# Editing a minibinder against a Pseudoalteromonas STAS/SEC14 domain-containing protein

Target sequence: MSPHGKLEAIWVGGTLIVNVEEPLNVEALLKYSTEIEKAIKARRATNWKRYVSFSPCALGGPDVVSLTKKINQWCFENGCIACAIHITSAPQRFLYGSSELNCQFFTDDELALNWLLTQKV

Starting minibinder: EDEDFFVDFDFDEDDEDEDEEIIILKLVIFFMKARGNPSEIKKVIDKVKDILKKAESGNGDPDLVKILRQLLKLLRKRLRALEEEEEP

Predicted complex (target, then binder):
């Protein structure tokens, strides 16, 4: 048994939409990263985008935050061109911090999607 | 059945249907925001049904129709799962 927490992910065209409802454990994140890699290979995805929404109660521990950042970096190394992160909790925004990558934080989901749609190669 | 699901849609690379992809993106975000609320999921279902009817009756892209039908199935599965958890 193993992965804990609720995470849903849907590919729409070249955009991966992810929703995190509850705190995840490391095993759930590893499953998620495995599924992303499998999907990227199957789709031969290039120049794809990512939208990630966190529920306020989905605050993970240091290991989860660290792995989340590694997964984000890996995505950009593997064809991701932009990531919009929807977080409404100030502690969550502080933990994940700002990124030197093309990755932006939003409290408003319409602003997040609009920003993401303007991101092109 | 599966509580975690990955739905994988790939639109044709031709691009002329970017507006349709944006519609699906907005519907999926709407769905995810509605997640634990059956009444909100029903609203998303109604919107998807309306868009699907227009696509089926017009000259809608067959890929859009397939995606809307699959999205509708996912929404109904989510709604059934929520109703089963709430009912004794």
């Amino acid at each position: 048994m193993s992965p804990h927490g609720k995470l849903e992910a849907i590919w729409v065209g070249g955009t991966l939409i992810v929703n995190v409802e509850e705190p995840l454990n490391v095993e759930a994140l590893l499953k998620y990263s495995t599924e992303i890699e499998k999907a990227i290979k199957a789709r031969r995805a290039t120049n794809w985008k990512r939208y990630v929404s966190f529920s306020p109660c989905a605050l993970g521990g240091p290991d989860v935050v660290s792995l989340t950042k590694k997964i984000n970096q890996w995505c950009f190394e593997n064809g991701c061109i932009a990531c919009a992160i929807h977080i409404t909790s100030a502690p969550q925004r502080f933990l994940y911090g700002s990124s030197e990558l093309n990755c932006q934080f939003f409290t408003d989901d319409e602003l997040a999607l609009n920003w993401l749609l303007t991101q092109k190669v | 059945e599966d509580e975690d699901f990955f739905v994988d849609f790939d639109f044709d690379e031709d691009d002329e249907d970017e507006d349709e992809e944006i519609i699906i993106l907005k519907l999926v975000i709407f769905f995810m925001k509605a997640r634990g609320n059956p009444s909100e999921i029903k609203k998303v279902i109604d919107k998807v049904k309306d868009i699907l009817k227009k696509a089926e009756s017009g000259n809608g892209d067959p890929d859009l129709v397939k995606i809307l039908r699959q999205l509708l199935k996912l929404l109904r599965k989510r709604l059934r799962a929520l109703e089963e958890e709430e009912e004794p």

All structures and binding outcomes here are computed predictions, not laboratory measurements.

## Trial 1

Were the binder to take on I to W at position 24 and R to Y at position 35, the predicted result would be a large loss of binding. Originally, I24 rests against target V12, while R35 hydrogen-bonds to target N19 and touches E21. The variant has no reliable placement, so neither aromatic can be singled out. The starting design remains the current lead.

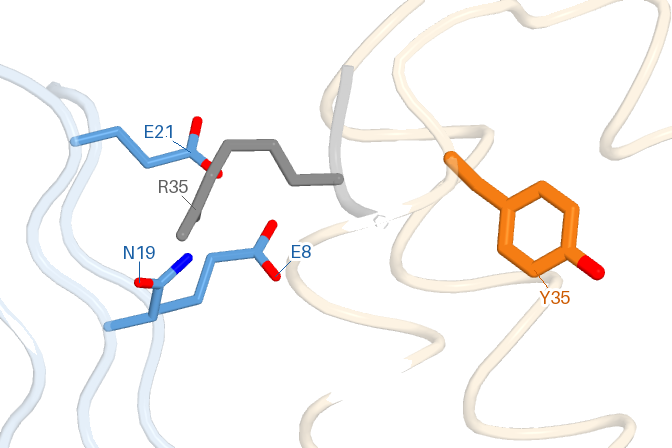
R to Y at position 35 near target E8, N19 and E21, with the old side chain gray, the new one orange and target residues blue. In every panel, a dashed line is a polar contact in that particular model; a bond that most other predictions lack is treated as absent in the text.

## Trial 2

Given I to L at position 22, L to Q at position 25 and K to R at position 33, predicted binding rises. On the binder's first helix, position 22 shifts from target L117 to L113, and position 25 trades target T15 for L113 while keeping V12 and I17.

R33 preserves lysine's salt bridge to target D109 and hydrogen bond to H86, and adds a hydrogen bond to S53. Arginine's branched tip may suit this polar cluster, though no edit is isolated. All three carry forward into the current lead.

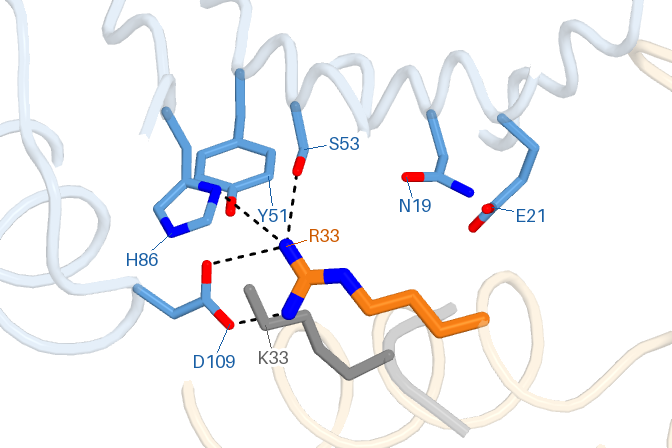
K to R at position 33 near target Y51, S53, H86 and D109.

## Trial 3

The variant with F to Q at position 11, M to R at position 32 and R to L at position 33 is predicted to be strongly affinity-lowering. No dependable pose emerges. Binder F11 only grazes the target, so the helix edits are likelier causes: one puts charge where M32 meets target A9, I10 and I17, and the other removes the group that pairs with target D109.

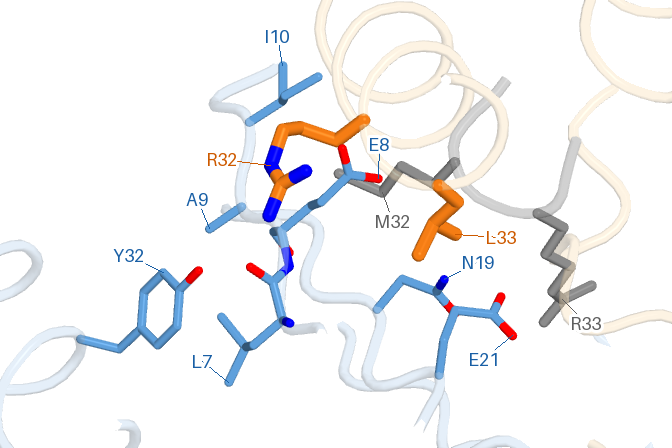
M to R at position 32 and R to L at position 33, overlaid on the earlier pose near target E8, I10 and N19.

## Trial 4

For binding, F to M at position 9, V to I at position 28 and F to Y at position 31 are together predicted to be harmful. M9, in the binder's strand, keeps its backbone hydrogen bonds to target W11 and G13. I28 loses target I10, and Y31 gains a hydrogen bond to target E8. The binder also shifts and breaks its E18 salt bridge with target K120, which may outweigh that gain.

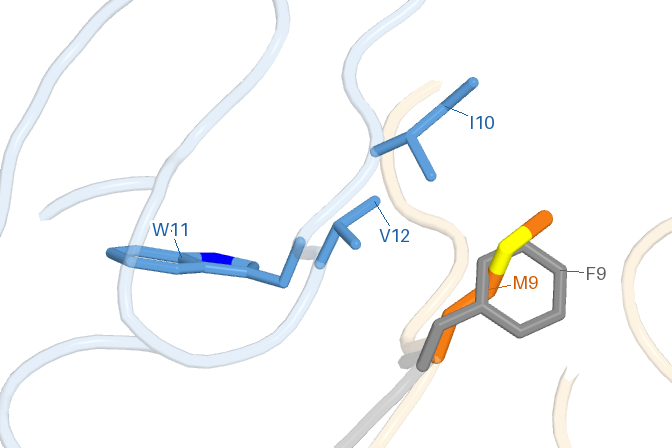
F to M at position 9 beside target I10, W11 and V12.

## Trial 5

After F to R at position 11, E to D at position 18 and K to R at position 26, modelled binding remains comparable. Loop position 11 stays peripheral. The shorter D18 loses the salt bridge to target K120, and R26 loses the one to target E110, suggesting that neither is essential. The current lead stands.

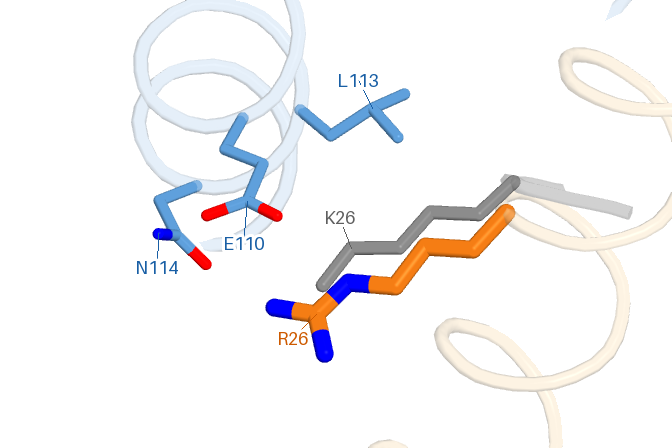
K to R at position 26 near target E110, L113 and N114.

## Trial 6

With L to Y at position 22 and K to E at position 26, the expected result is little change in binding. Y22 spans target L113 and L117, while E26 replaces the salt bridge to target E110 with neighboring like charges. Added packing may offset repulsion, or both may matter little. Neither edit is kept.

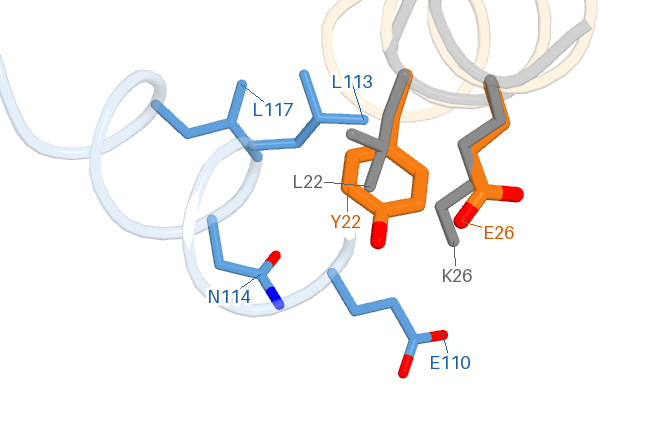
L to Y at position 22 and K to E at position 26 near target E110, L113 and L117.

## Trial 7

Given F to H at position 9, E to S at position 21 and I to N at position 29, predicted binding drops sharply. The complex cannot be modelled reliably. In the current lead, E21 only brushes the target, but F9 lies against target I10 and V12, and I29 against Y51 and L113. Making both hydrophobic contacts more polar plausibly explains the loss.

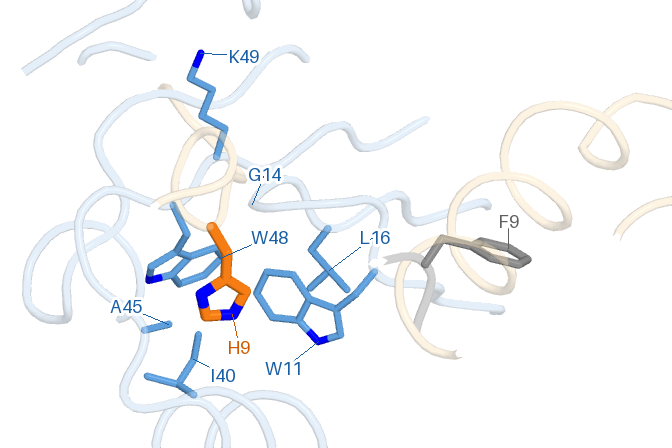
F to H at position 9, overlaid on the earlier pose near target W11, G14 and L16.

## Trial 8

The variant with I to L at position 24, Q to F at position 25 and R to L at position 35 is computed to be strongly affinity-lowering. L24 still meets target V12, F25 extends glutamine's contacts to target T15 and L117, and L35 reaches target E8 where arginine had no stable partner. These added contacts do not explain the decline.

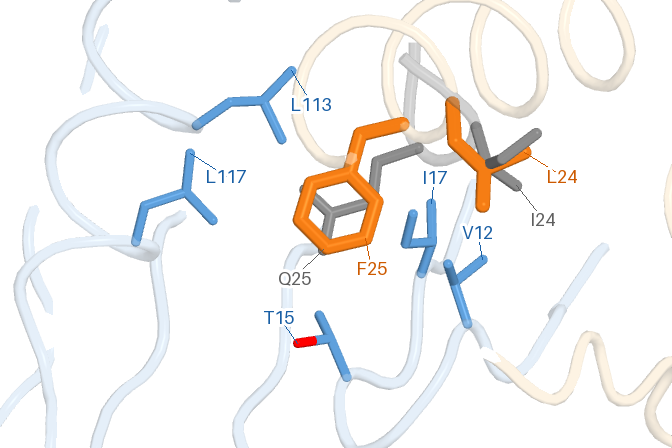
Q to F at position 25 and I to L at position 24 near target V12, T15, I17 and L113.

## Trial 9

For binding, V to Y at position 7, Q to V at position 25 and M to S at position 32 are predicted to be very harmful in combination. No trustworthy pose is found. Serine is probably too short to cover methionine's patch on target E8, A9, I10, I17 and N19. Tyrosine may also crowd target I10, which binder V7 contacts.

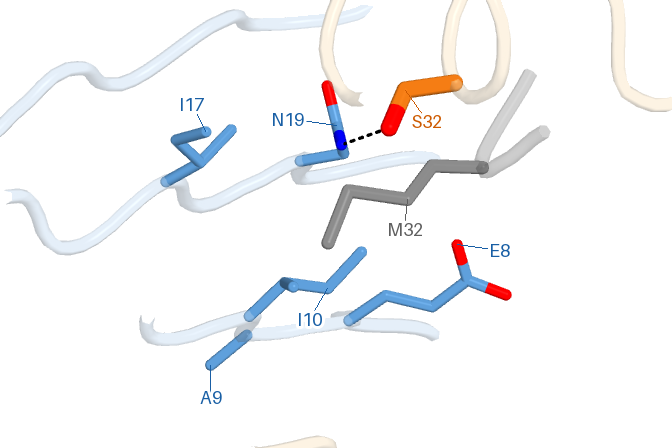
M to S at position 32 near target E8, I10, I17 and N19.

## Trial 10

After L to D at position 22 and I to W at position 24, modelled binding deteriorates severely, leaving no credible placement. Aspartate puts charge where leucine met target L113. Tryptophan at 24 also featured in trial 1, hinting at limited room beside target V12, although it is never tested alone.

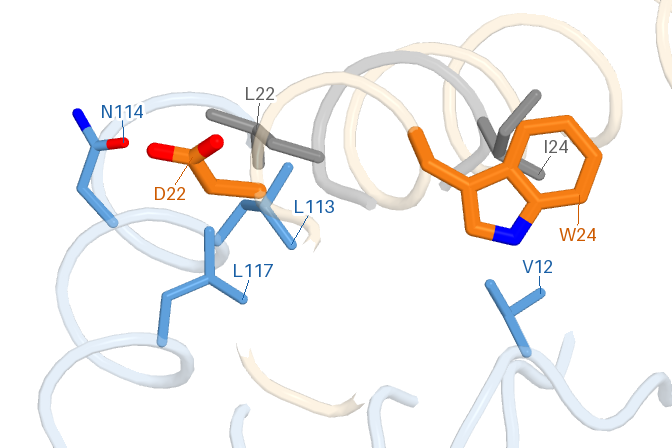
L to D at position 22 and I to W at position 24 near target V12, L113 and L117.

## Trial 11

Were the binder to adopt D to Y at position 4 and R to H at position 35, predicted binding would hardly change. Both loop positions go from marginal to making contact: Y4 with target L7, A28 and K31, and H35 with target K6 and E21. Extra contact at these edges apparently adds little, and the current lead is retained.

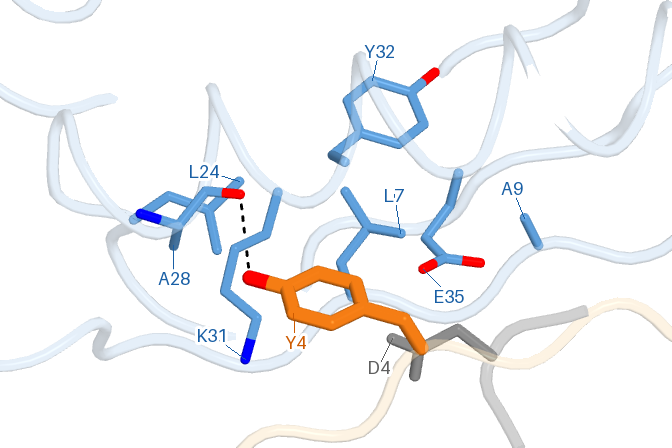
D to Y at position 4 near target L7, A28 and K31.

## Trial 12

Given E to N at position 21, L to P at position 22 and Q to M at position 25, expected binding drops. N21 loses glutamate's faint contact, P22 moves from target L113 to L117, and M25 adds target T15 and L117. Proline may distort the helix, consistent with binder E18 losing its salt bridge to target K120 and binder F9 losing its backbone bond to target G13.

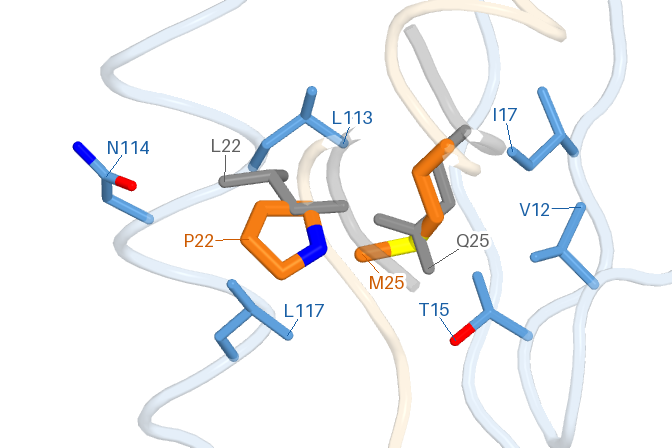
Q to M at position 25 and L to P at position 22 near target V12, I17, L113 and L117.

## Trial 13

The variant with E to M at position 18, K to Y at position 26 and V to L at position 28 is predicted to be strongly affinity-lowering. Its placement is unresolved. The salt bridges to target K120 and E110 can no longer form, but trial 5 tolerated losing both. Crowding is another possibility, especially where the small V28 sits against target I10, V12 and I17.

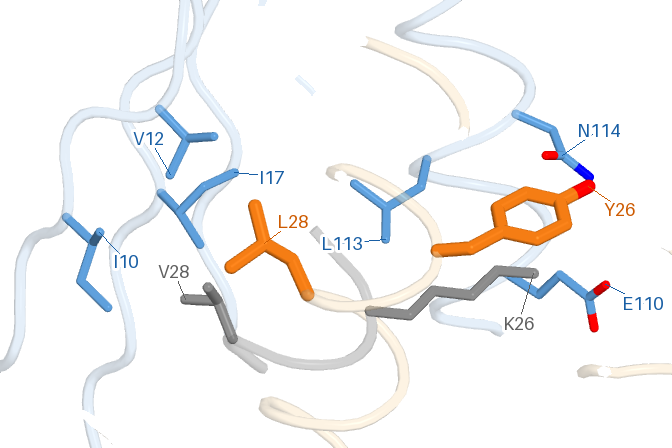
V to L at position 28 and K to Y at position 26 near target I10, V12, I17 and E110.

## Trial 14

For binding, L to F at position 22 and K to R at position 26 are predicted to be inconsequential. F22 keeps target L113 and adds N114, while R26 here keeps the salt bridge to target E110 and adds L113. This stretch of target helix seems to accept larger side chains without rewarding them. The current lead is unchanged.

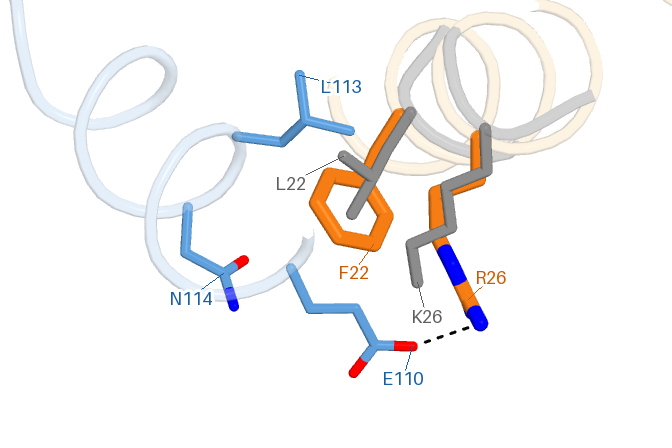
L to F at position 22 and K to R at position 26 near target E110, L113 and N114.

## Trial 15

After D to Y at position 8 and I to L at position 41, modelled binding improves greatly. On the binder's strand, D8 touched target W11 and formed a salt bridge with R43. Y8 instead lies against both, and an aromatic ring suits the flat groups of tryptophan and arginine. Binder F5 and F6 also gain contact with target K31 and W11, respectively.

Position 41, in the second helix, has no lasting target contact before or after. Tyrosine is thus the likelier cause, though it is not isolated. Both edits join the current lead.

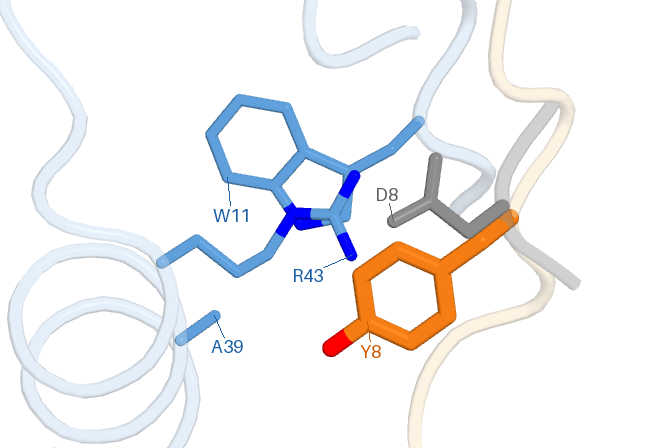
D to Y at position 8 near target W11, A39 and R43.

## Trial 16

With Y to E at position 8, I to T at position 29 and M to L at position 32, the predicted result is a large loss of binding. E8 restores a salt bridge to target R43 but gives up the ring. T29 trades target L113 for I17, and L32 loses target A9 and I10 despite gaining a backbone hydrogen bond to N19. The reduced hydrophobic packing probably outweighs the new polar bonds, and the edits are dropped.

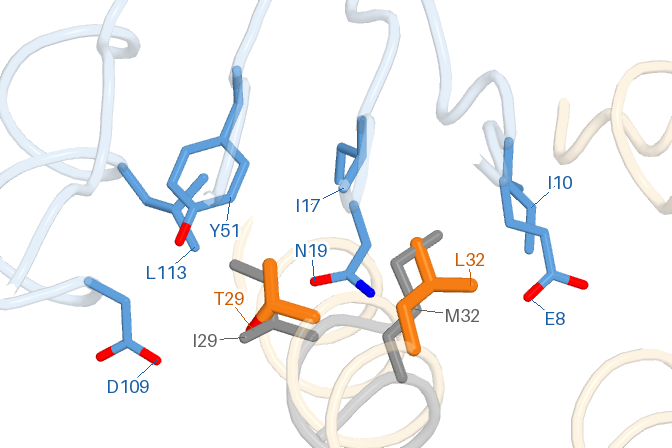
M to L at position 32 and I to T at position 29 near target I10, I17, Y51 and L113.

## What the predictions favor

The best design comes from trial 15 and carries Y8, L22, Q25, R33 and L41. Its interface is modelled with confidence, and its predicted binding is far better than the start's.

Final sequence: EDEDFFVYFDFDEDDEDEDEELIIQKLVIFFMRARGNPSELKKVIDKVKDILKKAESGNGDPDLVKILRQLLKLLRKRLRALEEEEEP

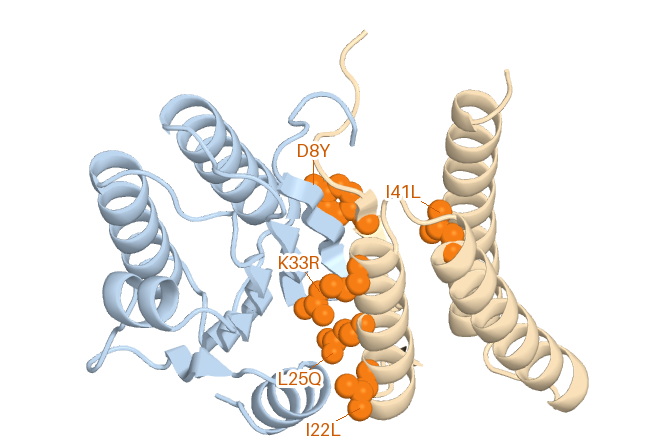
The final complex, with the target pale blue, the binder pale orange and side chains that differ from the start as orange spheres.

The predictions favor a binder strand that pairs, through the backbones of V7 and F9, with target W11 and G13. They favor an aromatic at binder position 8 against target W11 and R43, while binder D10 supplies a salt bridge to R43. Binder F5 and F6 cover the target helix around E35.

Along the binder's first helix, the preference is for modest hydrophobic side chains at 24, 28 and 29, phenylalanine at 31 and methionine at 32, covering target I10, V12, I17, Y51 and L113. Glutamine at 25 fits this surface and hydrogen-bonds to target T15 in the final model. Arginine at 33 engages target Y51, S53, H86 and D109. Binder position 22 accepts leucine or an aromatic, and positions 4, 11, 18, 26 and 35 tolerate some substitutions.

Since edits come in groups, the cautions are inferences. The predictions argue against added bulk at 24 or 28, polar residues at 9 or 29, aspartate or proline at 22, and replacing Q25 or M32. Additional contacts alone do not reliably improve predicted binding.